The target is a ferric uptake regulation protein from unclassified candidate division KSB1.

Target sequence: MVAQIKKQYLNYLKTNNLKSSKRRDFIFDFILQKKGHFTIDDLYQKLLVIDPDIGIATIYRTIRLLVDCGILTEHTFGEKKGYFELANSHLSHHGHLICIKCGKIIEFDNELIENYQEVLKKKYNFKIQSYKFEVYGICREC

Starting minibinder: GLIARYKAELERLFARSGRLKMRIISLRAQAARSGGEERERLNRQIESLMGEKRATDARIDEAAALLEAAEND

Structure prediction before any mutation:
Amino acid sequence: MVAQIKKQYLNYLKTNNLKSSKRRDFIFDFILQKKGHFTIDDLYQKLLVIDPDIGIATIYRTIRLLVDCGILTEHTFGEKKGYFELANSHLSHHGHLICIKCGKIIEFDNELIENYQEVLKKKYNFKIQSYKFEVYGICREC
Amino acid sequence: GLIARYKAELERLFARSGRLKMRIISLRAQAARSGGEERERLNRQIESLMGEKRATDARIDEAAALLEAAEND
């Protein structure tokens, strides 16, 4: 999985005639270690600890590139925007419960939804790349 | 403040860029199974959306640079 993501990244750079960049590669490698969702602000604060000279503009450009090449998926949870996660095949196919009061986001897998995707693939001869399943409500603590 | 406004603008621009990307992908798939005049119409629409995406991405670059300058102040 990580090797395939790195191949996807390198191929995108080559296809788009992008020069190598130590900082872009560093940011990319750091993102590969992330679990769950992150915002650019959270990423920036963590990267500043390691590289105090890193610029937020470089991070924005890198994130846009990773979204464009399909390595990152951008999520909008209710009115909250700017959440990102790795677009691996397994994690990009899970659902989200979103609290409309506090913004808490809970990831869940549902075997019935995953099984229904197989039904859709067969019925319509359709290659599924991704799906979204978002449930909006009020969390237990609200 | 100024930083919060730049961040909000960047969020809006990222969302727009993503929507344009998905529309372009969808239209390319449709064009691939079309022919003749319909294919030409779809290709013109794709080119228009690609132009919009390039403009959106340029605004992202500009806003990100302005945010960086504001944070270094």

All structures and binding outcomes here come from computational prediction, and none has been measured experimentally.

The first mutant, K7R, is predicted to bind far worse than the starting design. Lys7, on the binder's first helix, forms a salt bridge with the target's Asp41. Arginine keeps the positive charge, yet the mutant has no reliable placement on the target, and the contacts don't say why.

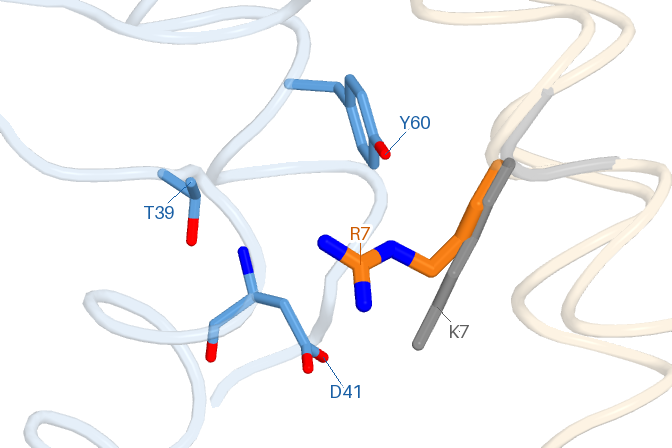
K7R laid onto the earlier pose near target Thr39, Asp41 and Tyr60, with the old side chain gray, the new one orange and target residues blue. These views use one predicted model apiece and draw its polar contacts as dashes; the discussion ignores those that don't recur across predictions.

K21V is expected to be a much weaker binder. Further along the first helix, Lys21 hydrogen bonds to the backbone of target Val67 and rests against Asp68. With valine, the binding mode is uncertain. A short nonpolar side chain cannot make that hydrogen bond, which may matter in this starting arrangement.

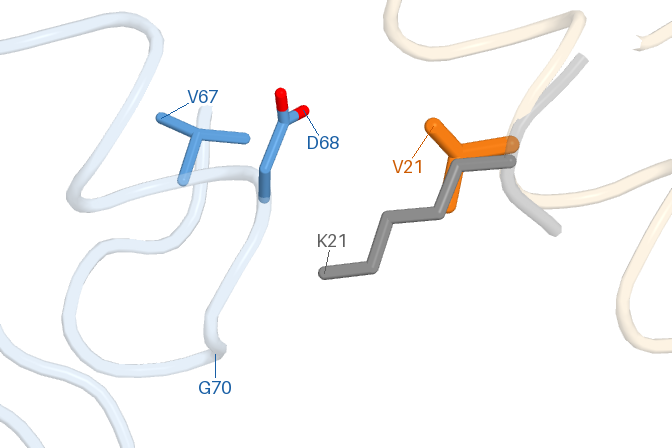
K21V beside target Val67, Asp68 and Gly70.

D61N is a poorer predicted binder. Asp61, on the second helix, lies against the target's Arg61 and forms a salt bridge with its Arg64. Asparagine keeps only a hydrogen bond to Arg64. The two side chains are nearly the same size, so the lost negative charge is the likely cost beside these arginines.

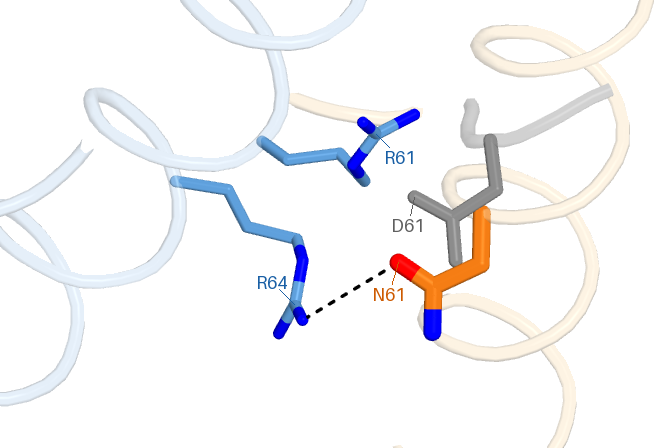
D61N with target Arg61 and Arg64.

L10Y scores far below the starting design. Leu10 in the first helix sits against target Tyr60, and putting tyrosine there leaves no convincing complex. The larger ring and its hydroxyl may be hard to accommodate in that space.

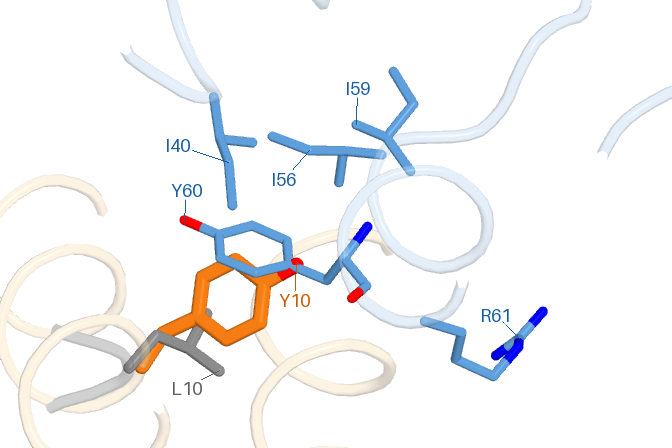
L10Y laid onto the earlier pose near target Ile40, Ile56, Ile59 and Tyr60.

A15Q is predicted to be helpful. Ala15, also in the first helix, only grazes the target's Glu74, whereas glutamine reaches out to hydrogen bond with Thr76. Length and a polar tip seem to suit this stretch of target loop. This mutant becomes the best design so far.

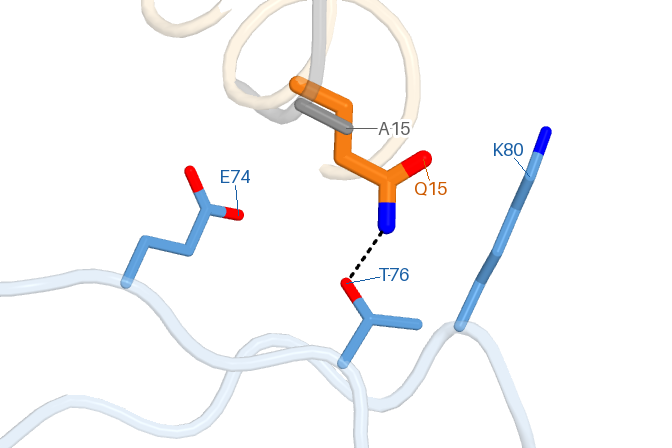
A15Q with target Glu74, Thr76 and Lys80.

K7R, now made alongside Gln15, is predicted to bind far worse than the best design so far. In place of the complex in which Lys7 pairs with target Asp41, there is again no dependable pose. Gln15 alone does not make the swap tolerable, and Lys7 stays.

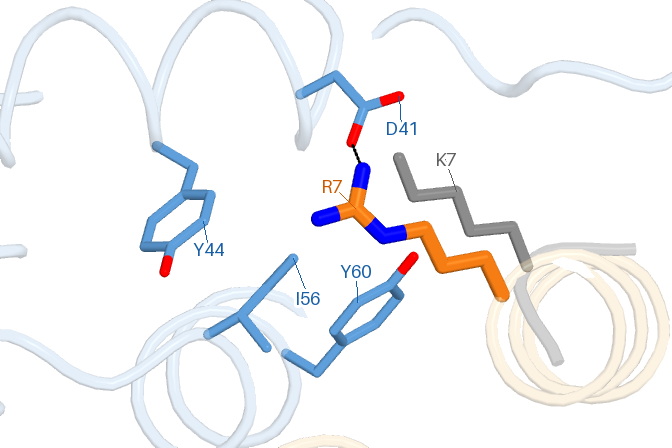
K7R near target Asp41, Tyr44, Ile56 and Tyr60.

E11D+F14W+E71S is a much poorer predicted binder. In the first helix, Glu11 rests on target Lys81, and aspartate turns that into a salt bridge. Phe14 nestles among the target's Tyr60, Ile63, Arg64 and Phe84; tryptophan keeps these partners and adds a hydrogen bond to Glu74. In the second helix, serine gives up Glu71's faint contact with target Tyr44 and Ile56. The binder's Leu67 also comes away from Tyr60. The bigger ring might be prying the helices off that surface, but the edits can't be separated. New polar contacts evidently don't guarantee a better prediction.

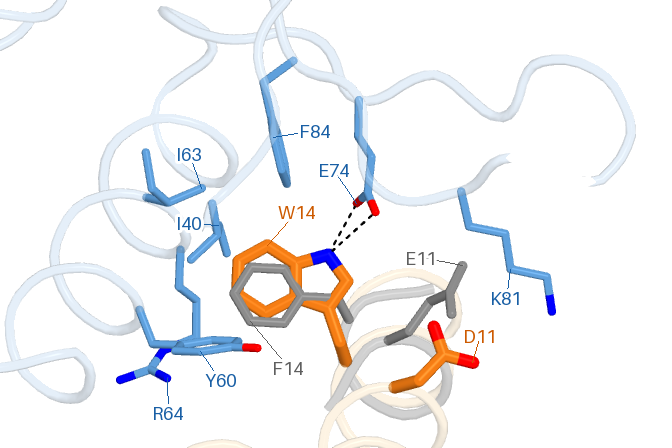
F14W and E11D with target Tyr60, Ile63, Arg64, Glu74, Lys81 and Phe84.

K7D+E11D+D57Q is expected to be a far weaker binder. The edits alter Lys7's salt bridge to target Asp41, Glu11's contact with Lys81, and the second-helix Asp57, which pairs with Arg64 while sitting near the like-charged Asp68. No trustworthy pose emerges. An acid facing Asp41 is a plausible culprit, though the other edits could contribute.

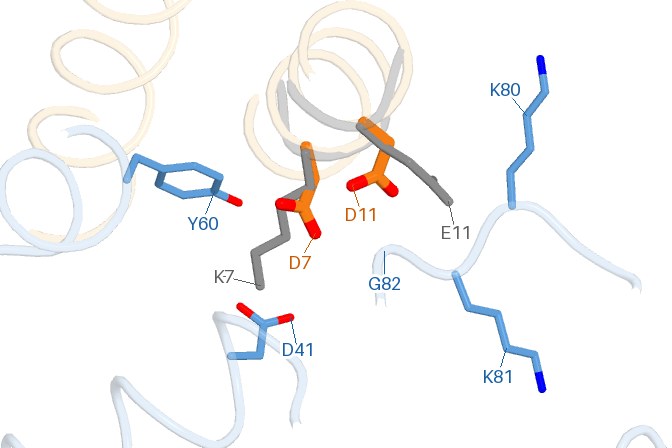
E11D and K7D laid onto the earlier pose near target Asp41, Tyr60 and Lys81.

K7E+K21M+I25L also scores far below the best design so far. Position 7 again turns acidic opposite target Asp41, and methionine cannot reproduce Lys21's hydrogen bond to the Val67 backbone. Ile25, later in the first helix, has no lasting target contact to lose. With the complex unresolved, either lysine replacement is a reasonable suspect.

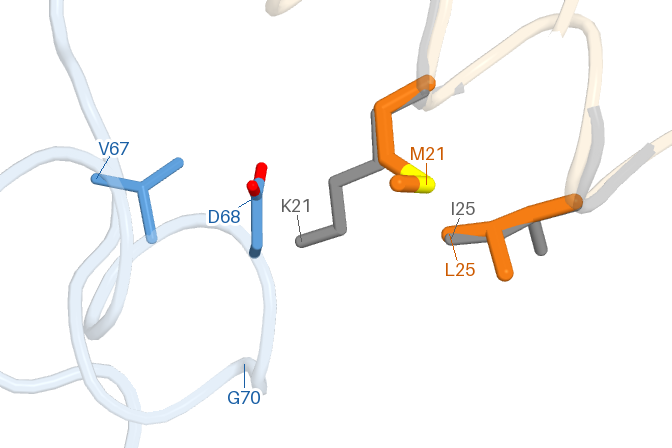
K21M and I25L laid onto the earlier pose near target Val67, Asp68 and Gly70.

G18E is predicted to bind worse. Gly18 in the first helix makes no regular contact, and glutamate merely brushes target Val67. It adds a charge without finding a partner, but the contacts offer no firm explanation for the drop.

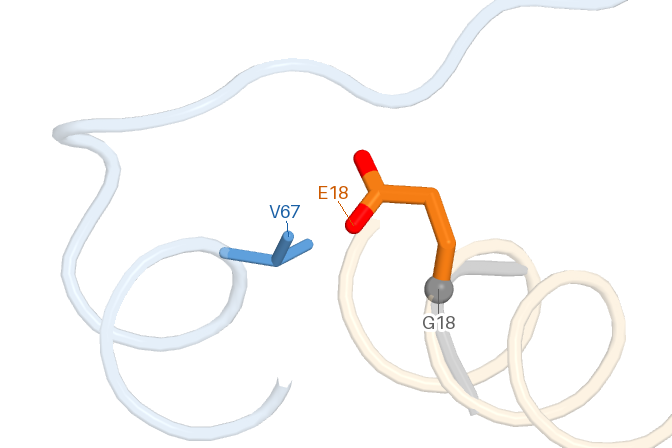
G18E near target Val67, with the old binder laid onto the new pose.

K7R+G18E+A64I is expected to be a stronger binder. Arg7 keeps the salt bridge to target Asp41, lies against Ile56 and Tyr60, and hydrogen bonds to Tyr60. On the second helix, Ile64 retains alanine's contacts with target Ala57 and Tyr60 and extends to Arg61. Glu18 ends up near the target's Glu74, an unpromising pairing of like charges.

Unedited residues change partners too. Glu11 leaves target Lys81 to hydrogen bond with Tyr60, and Gln15 settles against Thr76 and bonds to the Lys80 backbone. Lys21 lets go of Val67 and Asp68, so those contacts are dispensable in this arrangement.

K7R and G18E were each predicted to be harmful alone, which shows how much an edit depends on its company. Ile64 may seat the helices in a way that lets arginine fit, although no mutant isolates it. All three edits go into the new best design so far.

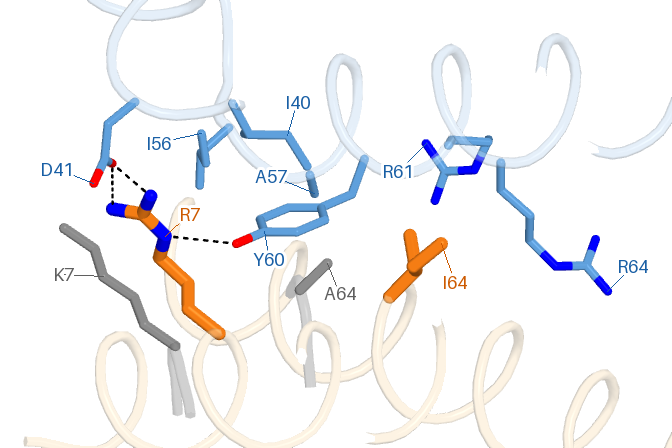
A64I and K7R with target Asp41, Ile56, Ala57, Tyr60 and Arg61.

R7K+Q15A+I64A is predicted to bind much worse. These reversions leave Glu18 as the only difference from the start. Lys7 still pairs with target Asp41 but loses Ile56 and Tyr60. Ala15 gives up Thr76 and Lys80 for a glancing contact with Glu74, and Ala64 touches only Ala57. The binder shifts, with Lys21 and Lys53 returning to target Val67 and Asp68, while Glu11 loses its bond to Tyr60 and Glu68 its salt bridge to Arg61. As a group, Arg7, Gln15 and Ile64 appear to hold the more favorable placement.

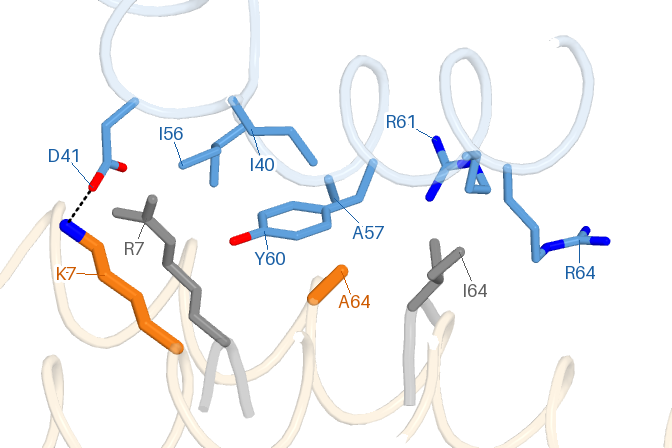
R7K and I64A with target Asp41, Ile56, Ala57, Tyr60 and Arg61.

E68A is predicted to be harmless, with no real gain either. Glu68, late in the second helix, rests on target Ala57 and forms a salt bridge with Arg61, while alanine only skims both. That bridge apparently adds little, perhaps because it is exposed to water. Glu68 is kept.

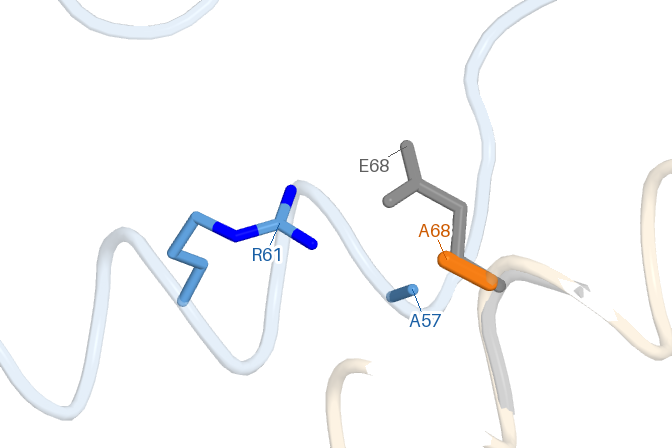
E68A with target Ala57 and Arg61.

L10I is a better predicted binder. Both side chains sit against target Tyr60, so the visible gains are among the neighbors: Glu11 now leans on Tyr60 too, and Phe14 reaches target Ile40. Isoleucine is the same size as leucine but branches closer to the backbone, which may let the helix settle more snugly. This is now the best design so far.

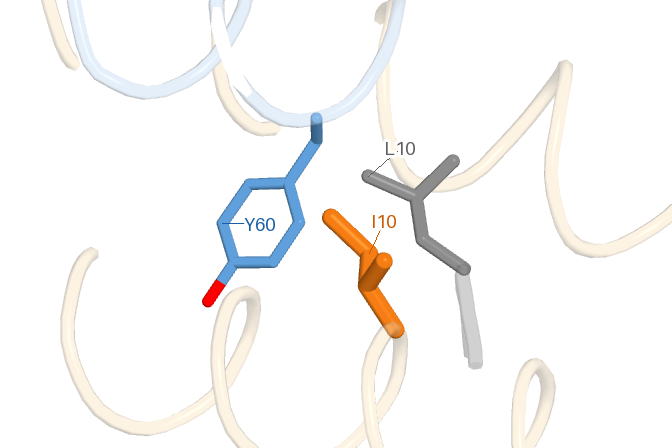
L10I against target Tyr60.

D57N scores about level with it. By this stage the binder's Asp57 lies against target Arg64 and shares a backbone hydrogen bond with it, without the earlier salt bridge. Asparagine preserves both interactions, suggesting that the charge is unnecessary here. The edit is not carried forward.

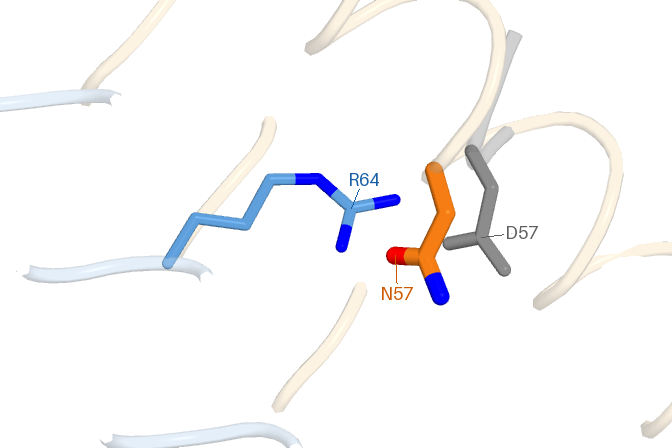
D57N with target Arg64.

Q30R leaves predicted binding essentially unchanged. Neither glutamine nor arginine at this first-helix position keeps contact with the target, so the added charge has no evident partner. Gln30 stays.

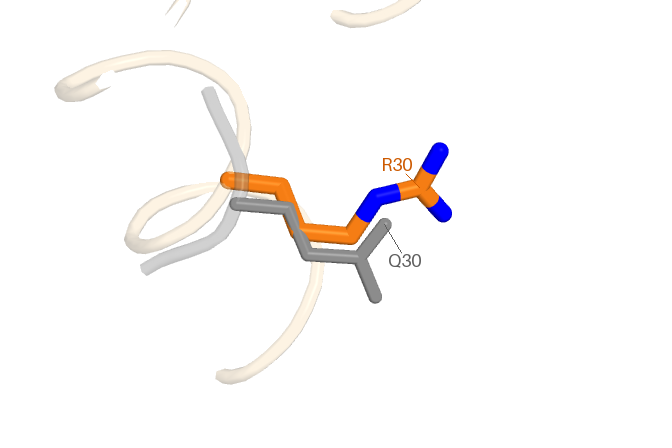
Q30R, with no target residue close enough to be drawn.

I10M+F14L+I64S is expected to be a far weaker binder. All three original side chains touch target Tyr60, with Phe14 also meeting Ile40, Arg64 and Phe84, and Ile64 meeting Ala57 and Arg61. The replacements are more flexible, no longer aromatic, and small and polar, respectively, and the mutant has no well-defined pose. Disrupted hydrophobic packing is the likely cause, though no single edit can be blamed.

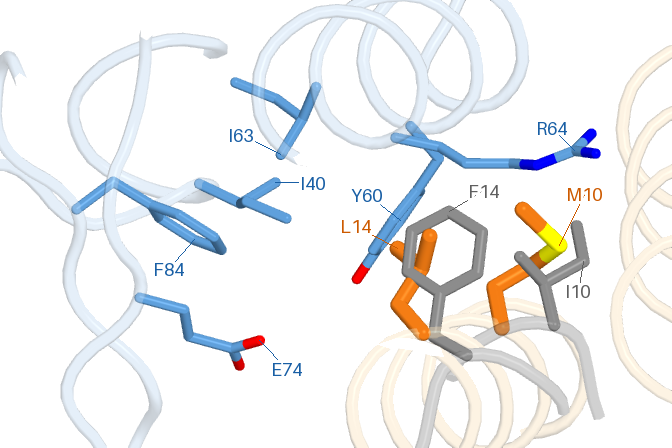
F14L and I10M with target Ile40, Tyr60, Ile63, Arg64 and Phe84.

R7E is predicted to be severely harmful. Arg7 bridges to target Asp41 and engages Ile56 and Tyr60, and with glutamate no credible complex remains. Repulsion from Asp41 is the natural reading, and it fits the earlier mutants with an acid here, this time without other edits to cloud the result.

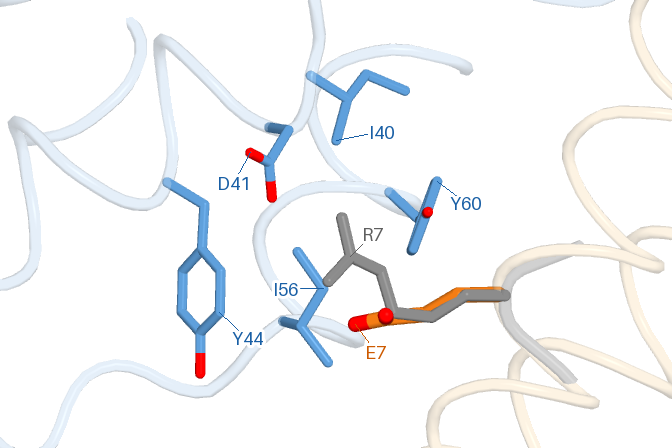
R7E laid onto the earlier pose near target Asp41, Ile56 and Tyr60.

E52Q is predicted to bind about as well as the best design so far. This second-helix position stays clear of the target with either side chain, which probably explains why removing its charge makes little difference. Glu52 is retained.

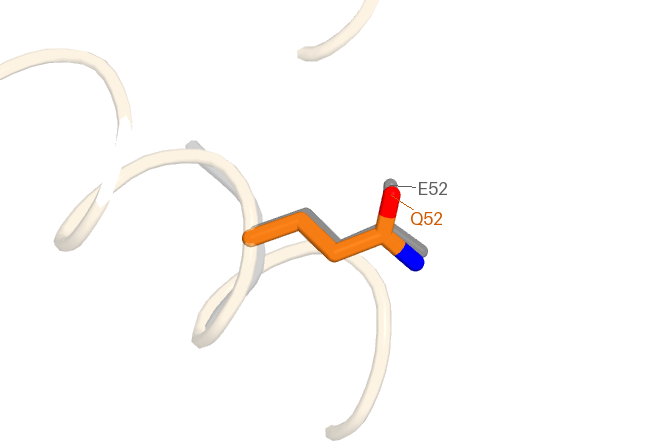
E52Q, with no target residue near enough to be drawn.

The best design overall carries K7R+L10I+A15Q+G18E+A64I. It is expected to be a far stronger binder than the start, and its interface is predicted with confidence.

Final sequence: GLIARYRAEIERLFQRSERLKMRIISLRAQAARSGGEERERLNRQIESLMGEKRATDARIDEAIALLEAAEND

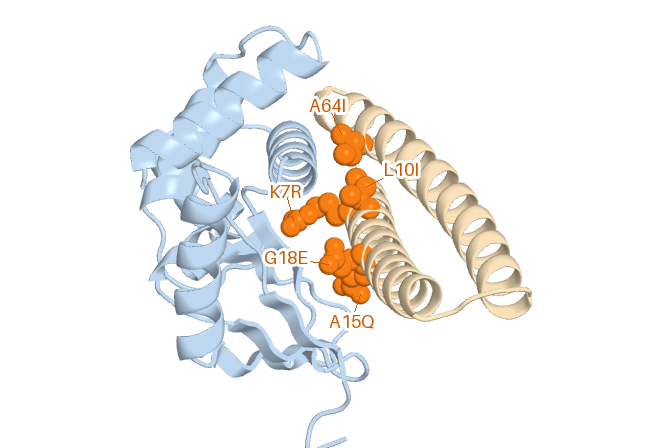
The whole final complex, with the target pale blue, the binder pale orange and the side chains that differ from the start as orange spheres.

Against this target, the predictions favor close hydrophobic packing around Tyr60. The binder supplies isoleucine at 10 and 64, leucine at 67, and phenylalanine at 14, which also reaches target Ile40 and Phe84. Around that core, they favor a positive residue at 7 facing target Asp41, with arginine succeeding only once Glu18 and Ile64 accompany it. They also favor aspartate at 61 opposite target Arg64, and glutamine at 15 to reach Thr76 and the Lys80 backbone.

Other contacts are present without having been tested alone: Glu11 bonds to target Tyr60, Ile60 rests on Arg64, and Glu71 bonds to the backbone of Ile56 and Ala57. Glu18 has no demonstrated benefit of its own. The charges at binder positions 57 and 68 look optional, and the edits at 30 and 52 make little difference.

The predictions argue against an acid at 7, tyrosine at 10, neutralizing Asp61, and replacing Lys21 with a nonpolar residue while it still holds the target's Val67 backbone. Replacing Phe14 or making position 64 small also looks risky, though that evidence comes only from combined edits.